# Side-chain edits in a minibinder against a cyanobacterial S23 ribosomal protein

A helical surface that mixes hydrocarbon with polar and charged groups poses a double problem: a binder must cover the nonpolar side chains without stripping their polar neighbours of hydrogen-bonding partners. The S23 ribosomal protein of Cyanobacterium aponinum presents such a site, approached here by a 64-residue minibinder through two helices.

Target sequence, possibly one domain of the protein: MDLVLICYQLTSQFPKTEIYGLSSQIQRAAVSIPANIAEGKGRNHLGDYIRHLSMANGSLKELETHLMIVGRLGYLNLSSG

Starting binder sequence: DEEIMAAIRAPFRLVSQVLGQMMERAEEREEEEDEDDDDDDDDDLDILSDAIEGLFARLAKLAQ

Predicted complex (target, then binder):
Amino acid sequence: MDLVLICYQLTSQFPKTEIYGLSSQIQRAAVSIPANIAEGKGRNHLGDYIRHLSMANGSLKELETHLMIVGRLGYLNLSSG
Amino acid sequence: DEEIMAAIRAPFRLVSQVLGQMMERAEEREEEEDEDDDDDDDDDLDILSDAIEGLFARLAKLAQ
Repeated sequence: MDLVLICYQLTSQFPKTEIYGLSSQIQRAAVSIPANIAEGKGRNHLGDYIRHLSMANGSLKELETHLMIVGRLGYLNLSSG
Repeated sequence: DEEIMAAIRAPFRLVSQVLGQMMERAEEREEEEDEDDDDDDDDDLDILSDAIEGLFARLAKLAQ
């Protein structure tokens, strides 16, 4: 899964003291996004579909927040563009 | 760097916008009890998947 590889590559740049904090939270949130979309995709009820999309949205915001923190700490190296 | 922060937020905003639109459409269908209209869901999921792939492609560049 490309997402899992990307998350491991990102978290491998972190100091070991951050592995149990930011690394764990980023990996959990990143896995939750596709997992909830897949669960919603398999549902036949709109209520369950909406619930899983809402959970994916929450995980998306968590991942964004964690990456913003990582970026401010200088752990990320960005390409322009 | 502010440019770095904007680069992170931009793909997240796109995915969040797509998700928000999908949830609004699904909520409208649930209120109208029109649950058999699955064709639109497939198109929405394809769009969402493409947006998520774009997000992860941007993140992959950050990892390099």

All structures and outcomes here are computational predictions, untested by experiment. Each step makes one edit to the template, the best binder so far, and an edit is carried forward only if the modelled interface improves.

## Leu45Tyr

Leu45, in the binder's second helix, lies against target Lys41 and Tyr49. With tyrosine in its place, the modelled interface is essentially unchanged. The new residue keeps both neighbours and hydrogen-bonds to the Lys41 backbone, a bond that may merely replace one with water.

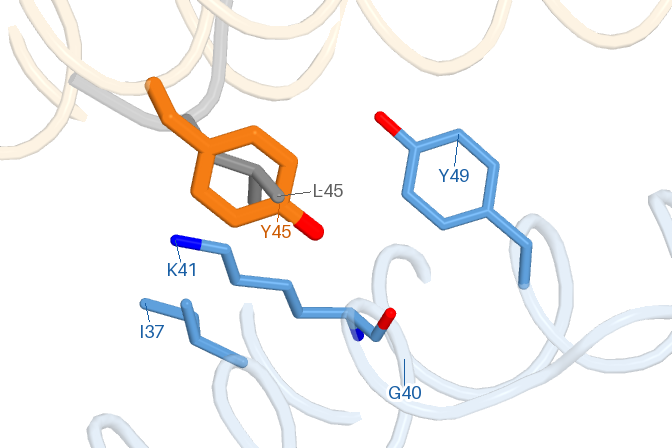
Leu45Tyr, with the old side chain in gray, the new in orange, and target Ile37, Gly40, Lys41 and Tyr49 in blue. In every panel, a dashed line is a polar contact in that particular model; the discussion ignores those that don't recur across predictions.

## Glu27Arg

This edit reverses the charge of a first-helix residue touching target Ile50. The modelled interface holds steady. Arginine meets the same isoleucine, a nonpolar partner presumably indifferent to the sign of the charge.

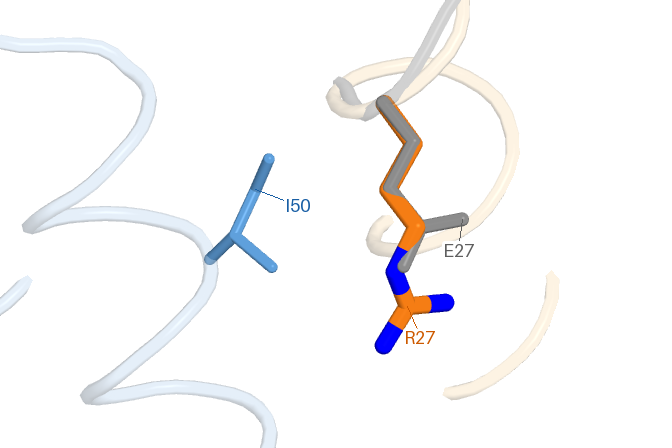
Glu27Arg beside target Ile50.

## Glu30Arg

One turn further along, binder Glu30 contacts target Leu46 and Ile50. The same charge reversal makes little difference to the modelled interface. Both contacts persist, probably because either side chain can supply methylene groups.

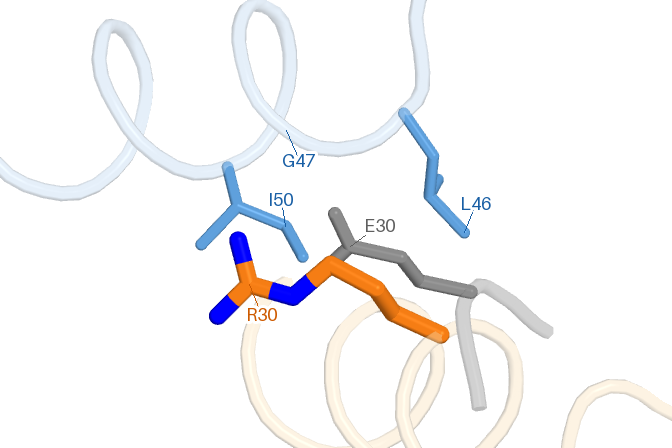
Glu30Arg with target Leu46, Gly47 and Ile50.

## Asp34Glu

Binder Asp34 sits in a loop, without lasting contact with the target. Lengthening it to glutamate leaves the modelled interface much as it was. Glutamate likewise finds no regular partner, which plausibly explains the result.

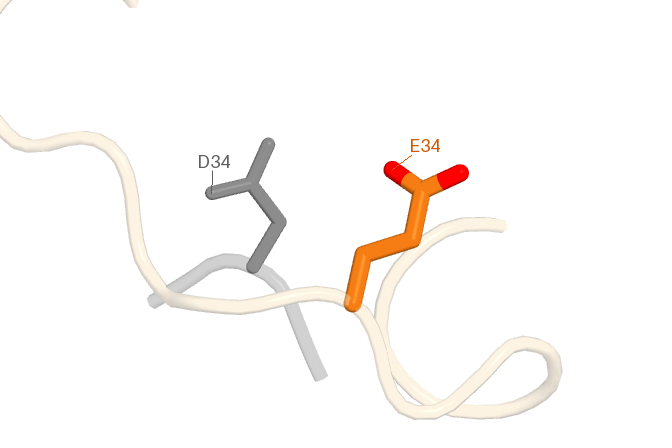
Asp34Glu, with no target residue near enough to be drawn.

## Leu45Phe

Phenylalanine now replaces binder Leu45, next to target Lys41 and Tyr49. The modelled interface neither improves nor deteriorates. The ring also reaches target Ile37, but contacts lapse elsewhere; as with tyrosine, an aromatic group seems to bring no net benefit.

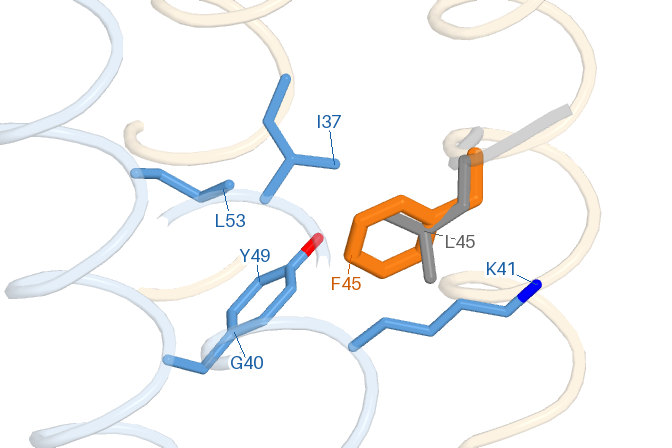
Leu45Phe among target Ile37, Gly40, Lys41, Tyr49 and Leu53.

## Asp41Glu

Binder Asp41, which rests against target Tyr49 from the second helix, gains a methylene group. No appreciable change in the modelled interface follows. Glutamate only grazes target Leu46 and Tyr49, suggesting that the original contact contributes little.

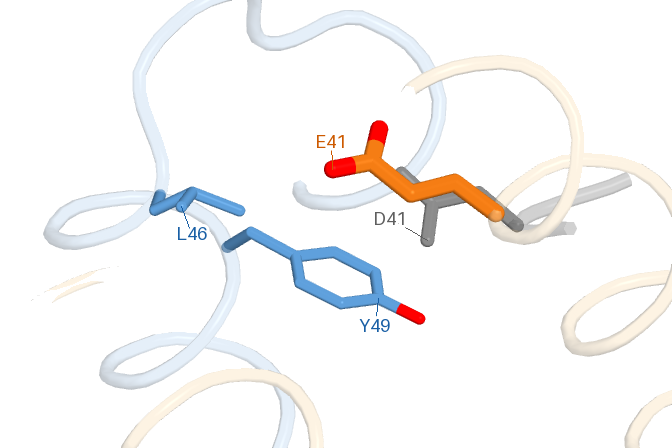
Asp41Glu near target Leu46 and Tyr49.

## Arg9Gly

This edit removes a first-helix side chain that leans on target Met68. The modelled interface stays about level. Glycine scarcely reaches target Glu64 and Met68, but binder Ile4 picks up target Met68 and Gly71, which may compensate.

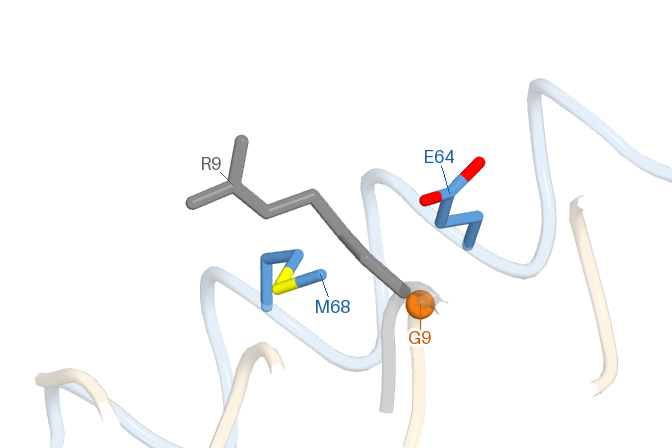
Arg9Gly opposite target Glu64 and Met68.

## Val15Ile

Binder Val15 meets target Leu60 midway along the first helix. When it becomes isoleucine, the modelled interface deteriorates. The Leu60 contact survives and others appear, but binder Ala60 and Ala63 lose target Ile6 and Leu10, respectively. The extra carbon may shift how the helices settle on the target.

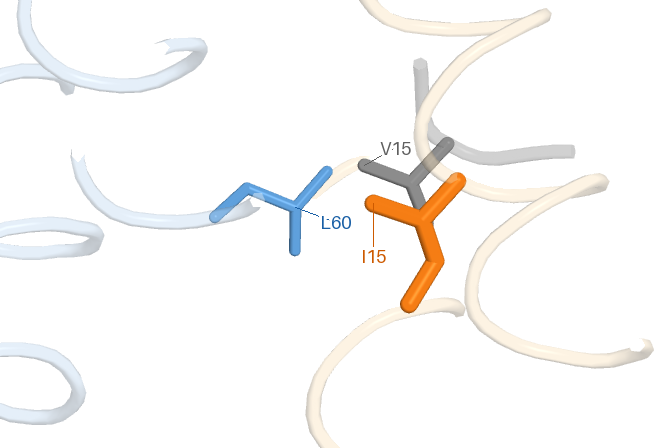
Val15Ile against target Leu60.

## Phe56Thr

Threonine replaces binder Phe56, whose ring lies on target Leu3 and Ile6 from the second helix. The modelled interface improves greatly, and this design becomes the template.

Thr56 retains both neighbours and adds target Asp2. On the other helix, binder Arg13 forms a salt bridge with target Glu64, and binder Ser16 a hydrogen bond with target Asn57, while some peripheral contacts lapse. A small, partly polar side chain probably suits this mixed patch and lets the whole binder seat better. The Ser16 bond alone is an unlikely explanation, since it also appears, without benefit, with Arg9Gly and both Leu45 edits.

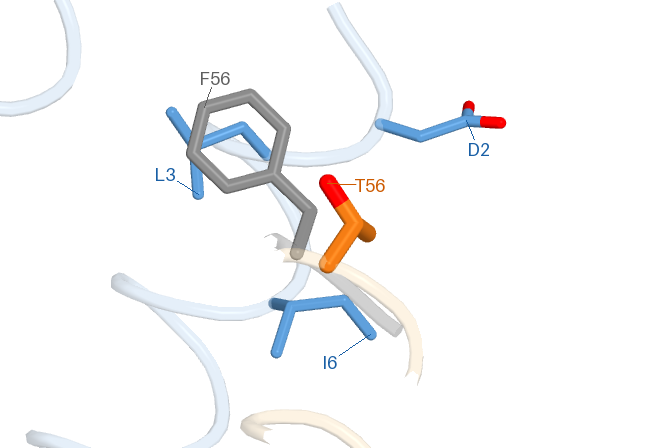
Phe56Thr with target Asp2, Leu3 and Ile6.

## Leu19Phe

In the new template, Leu19 of the first helix touches target Leu53 and Asn57. Substituting phenylalanine yields a comparable modelled interface. The ring additionally reaches target Ile37, Ala56 and Leu60, so there appears to be room for it, although the contacts do not explain why wider coverage brings no gain.

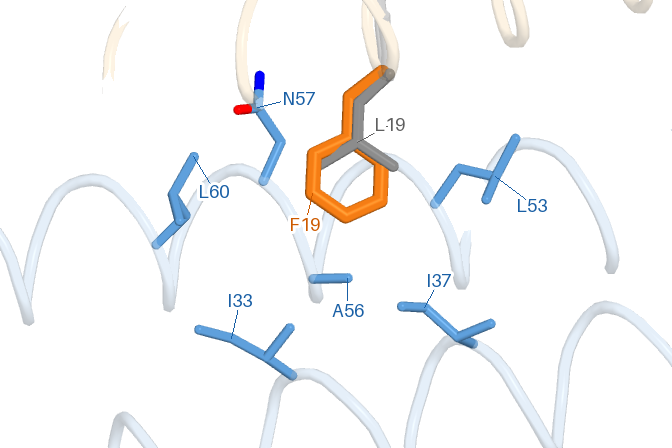
Leu19Phe among target Ile33, Ile37, Leu53, Ala56, Asn57 and Leu60.

## Leu59Tyr

Binder Leu59, a second-helix neighbour of target Leu67, is changed to tyrosine. The modelled interface deteriorates sharply. Tyrosine keeps Leu67 and adds target Ile6 and Leu10, but the binder loses its Arg13 salt bridge and Ser16 hydrogen bond. A bulky ring with a hydroxyl may fit this nonpolar patch only by displacing the binder.

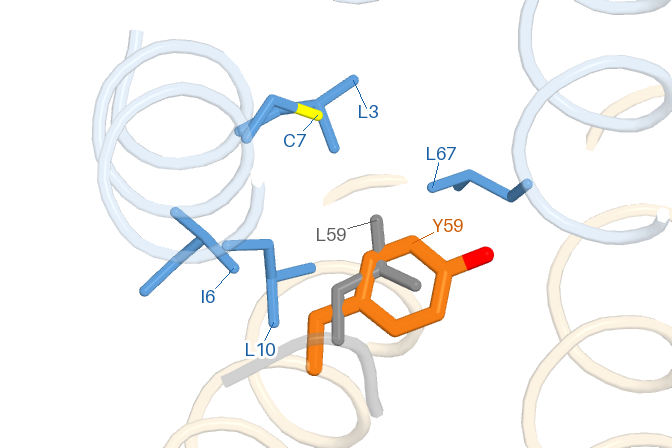
Leu59Tyr with target Leu3, Ile6, Cys7, Leu10 and Leu67.

## Ile4Phe

Early in the first helix, binder Ile4 contacts target Leu78. With phenylalanine here, the modelled interface deteriorates. The ring spreads over target Leu67, Gly71, Leu76 and Leu78, while binder Met5 loses Leu78 and binder Arg9 and Arg13 both lose salt bridges to target Glu64. Local coverage seems to come at the expense of pairing further along the helix.

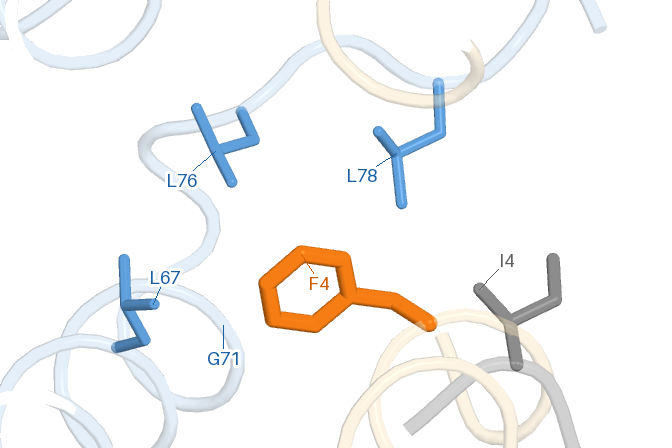
Ile4Phe beside target Leu67, Gly71, Leu76 and Leu78.

## Thr56Met

Binder Thr56, in contact with target Asp2, Leu3 and Ile6, is exchanged for the longer, flexible methionine. The modelled interface deteriorates. Those neighbours remain, but binder Ile52 and Leu55 part from target Leu3, and binder Leu59 from target Leu67. Together with the phenylalanine result, this suggests that bulk here props the second helix away from the target.

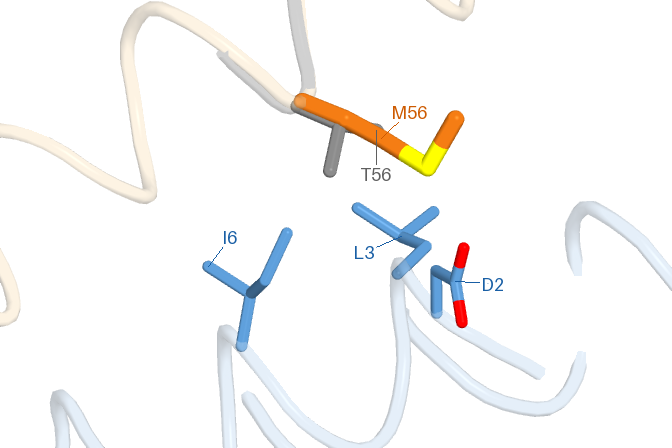
Thr56Met with target Asp2, Leu3 and Ile6.

## Met23Phe

Met23, in the binder's first helix, lies across target Leu53 and Ser54. On its replacement by phenylalanine, the modelled interface deteriorates severely. The ring adds target Asn57, yet the distant salt bridges to target Glu64 disappear. A rigid ring may tilt the helix where methionine can bend to fit.

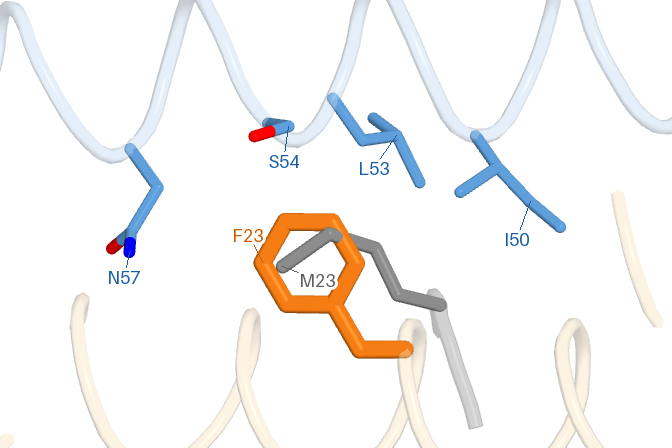
Met23Phe facing target Ile50, Leu53, Ser54 and Asn57.

## Asp1Ser

Asp1, at the binder's nonhelical amino terminus, only brushes target Leu78. With serine there, the modelled interface improves, and the edit joins Thr56 in the template. Ser1 makes fuller contact with Leu78, probably because a small, neutral side chain is easier to place beside leucine than a strongly hydrated carboxylate.

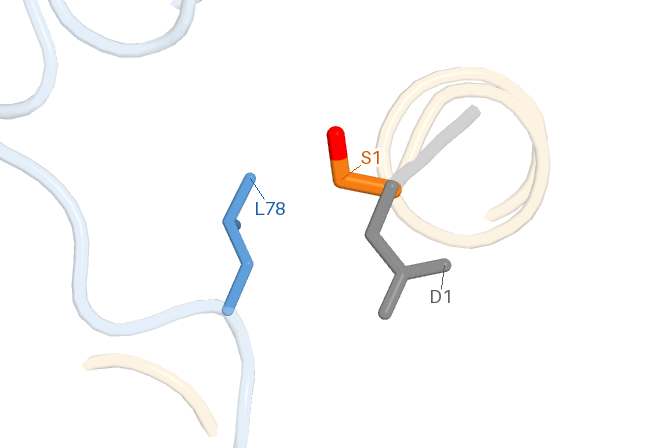
Asp1Ser next to target Leu78.

## Ser16Asn

Asparagine replaces binder Ser16, the first-helix hydrogen-bonding partner of target Asn57. The result is a large deterioration of the modelled interface. Asn16 bonds to target Glu64 instead, and binder Met5 loses target Leu78, though some contacts form elsewhere. The longer amide seems to redirect the polar pairing unfavourably.

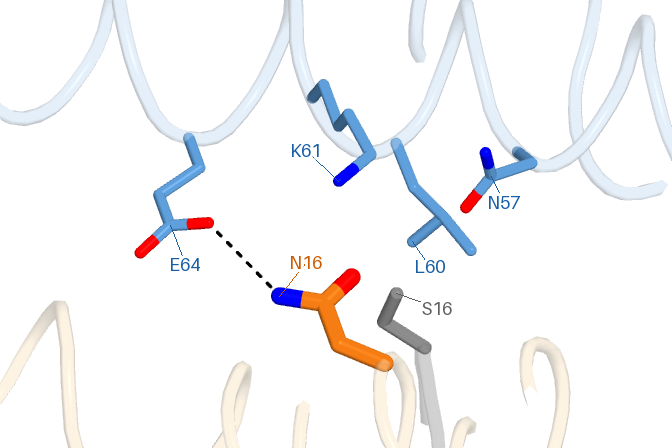
Ser16Asn with target Asn57, Leu60, Lys61 and Glu64.

## Ala63Leu

At the end of the second helix, binder Ala63 touches target Gln9 and Leu10 and makes a backbone hydrogen bond to target Gln13. Leucine leaves the modelled interface roughly unchanged. It keeps Gln9 and Leu10 but loses the bond, while binder Leu62 gains target Leu10 and Leu76, perhaps an even trade.

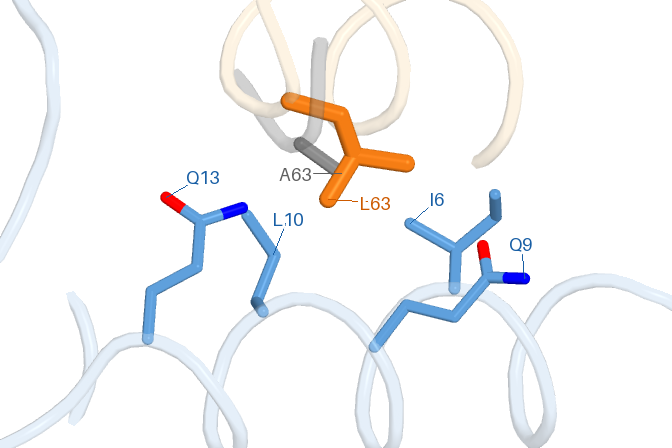
Ala63Leu among target Ile6, Gln9, Leu10 and Gln13.

## The design with Asp1Ser and Phe56Thr

The best design overall carries Asp1Ser and Phe56Thr. Its modelled interface is far better than that of the starting binder and is predicted with confidence.

Final binder sequence: SEEIMAAIRAPFRLVSQVLGQMMERAEEREEEEDEDDDDDDDDDLDILSDAIEGLTARLAKLAQ

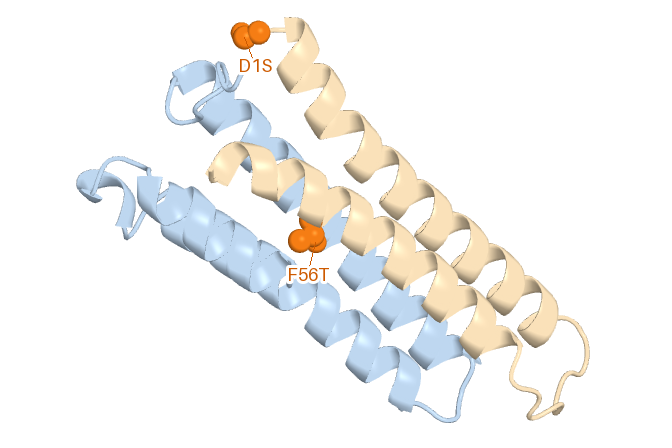
The final complex, with the target in pale blue, the binder in pale orange, and the side chains changed by Asp1Ser and Phe56Thr as orange spheres.

## What the predictions favour

The predictions favour a long nonpolar face with well-placed polar groups. On the first helix, binder Ile4, Met5 and Ile8 cover the region of target Met68 and Leu78, binder Phe12 and Val15 meet target Leu60, and binder Leu19, Met22 and Met23 gather around target Leu53. On the second, binder Ile52 and Leu55 touch target Leu3, and binder Leu59 reaches target Leu67. Several of these positions, including Phe12, are never edited, so their importance is inferred from contacts alone.

Among the residues tried, the models prefer small polar ones at three binder positions: threonine at 56 beside the target's amino-terminal residues, serine at 1 against target Leu78, and serine at 16 facing target Asn57. Salt bridges from binder Arg9 and Arg13 to target Glu64 accompany the best design, and one or both vanish in several poorer ones, although their contribution is not isolated.

The main thing to avoid is added bulk where the fit appears close. Binder positions 4, 23 and 59 favour isoleucine, methionine and leucine over the aromatic rings tried, and position 15 favours valine over isoleucine. Positions 19 and 45 tolerate rings without gain, and the edits at 27, 30, 34, 41 and 63 make little difference. On this target, a side chain that lets both helices settle is expected to serve better than one that simply touches more residues.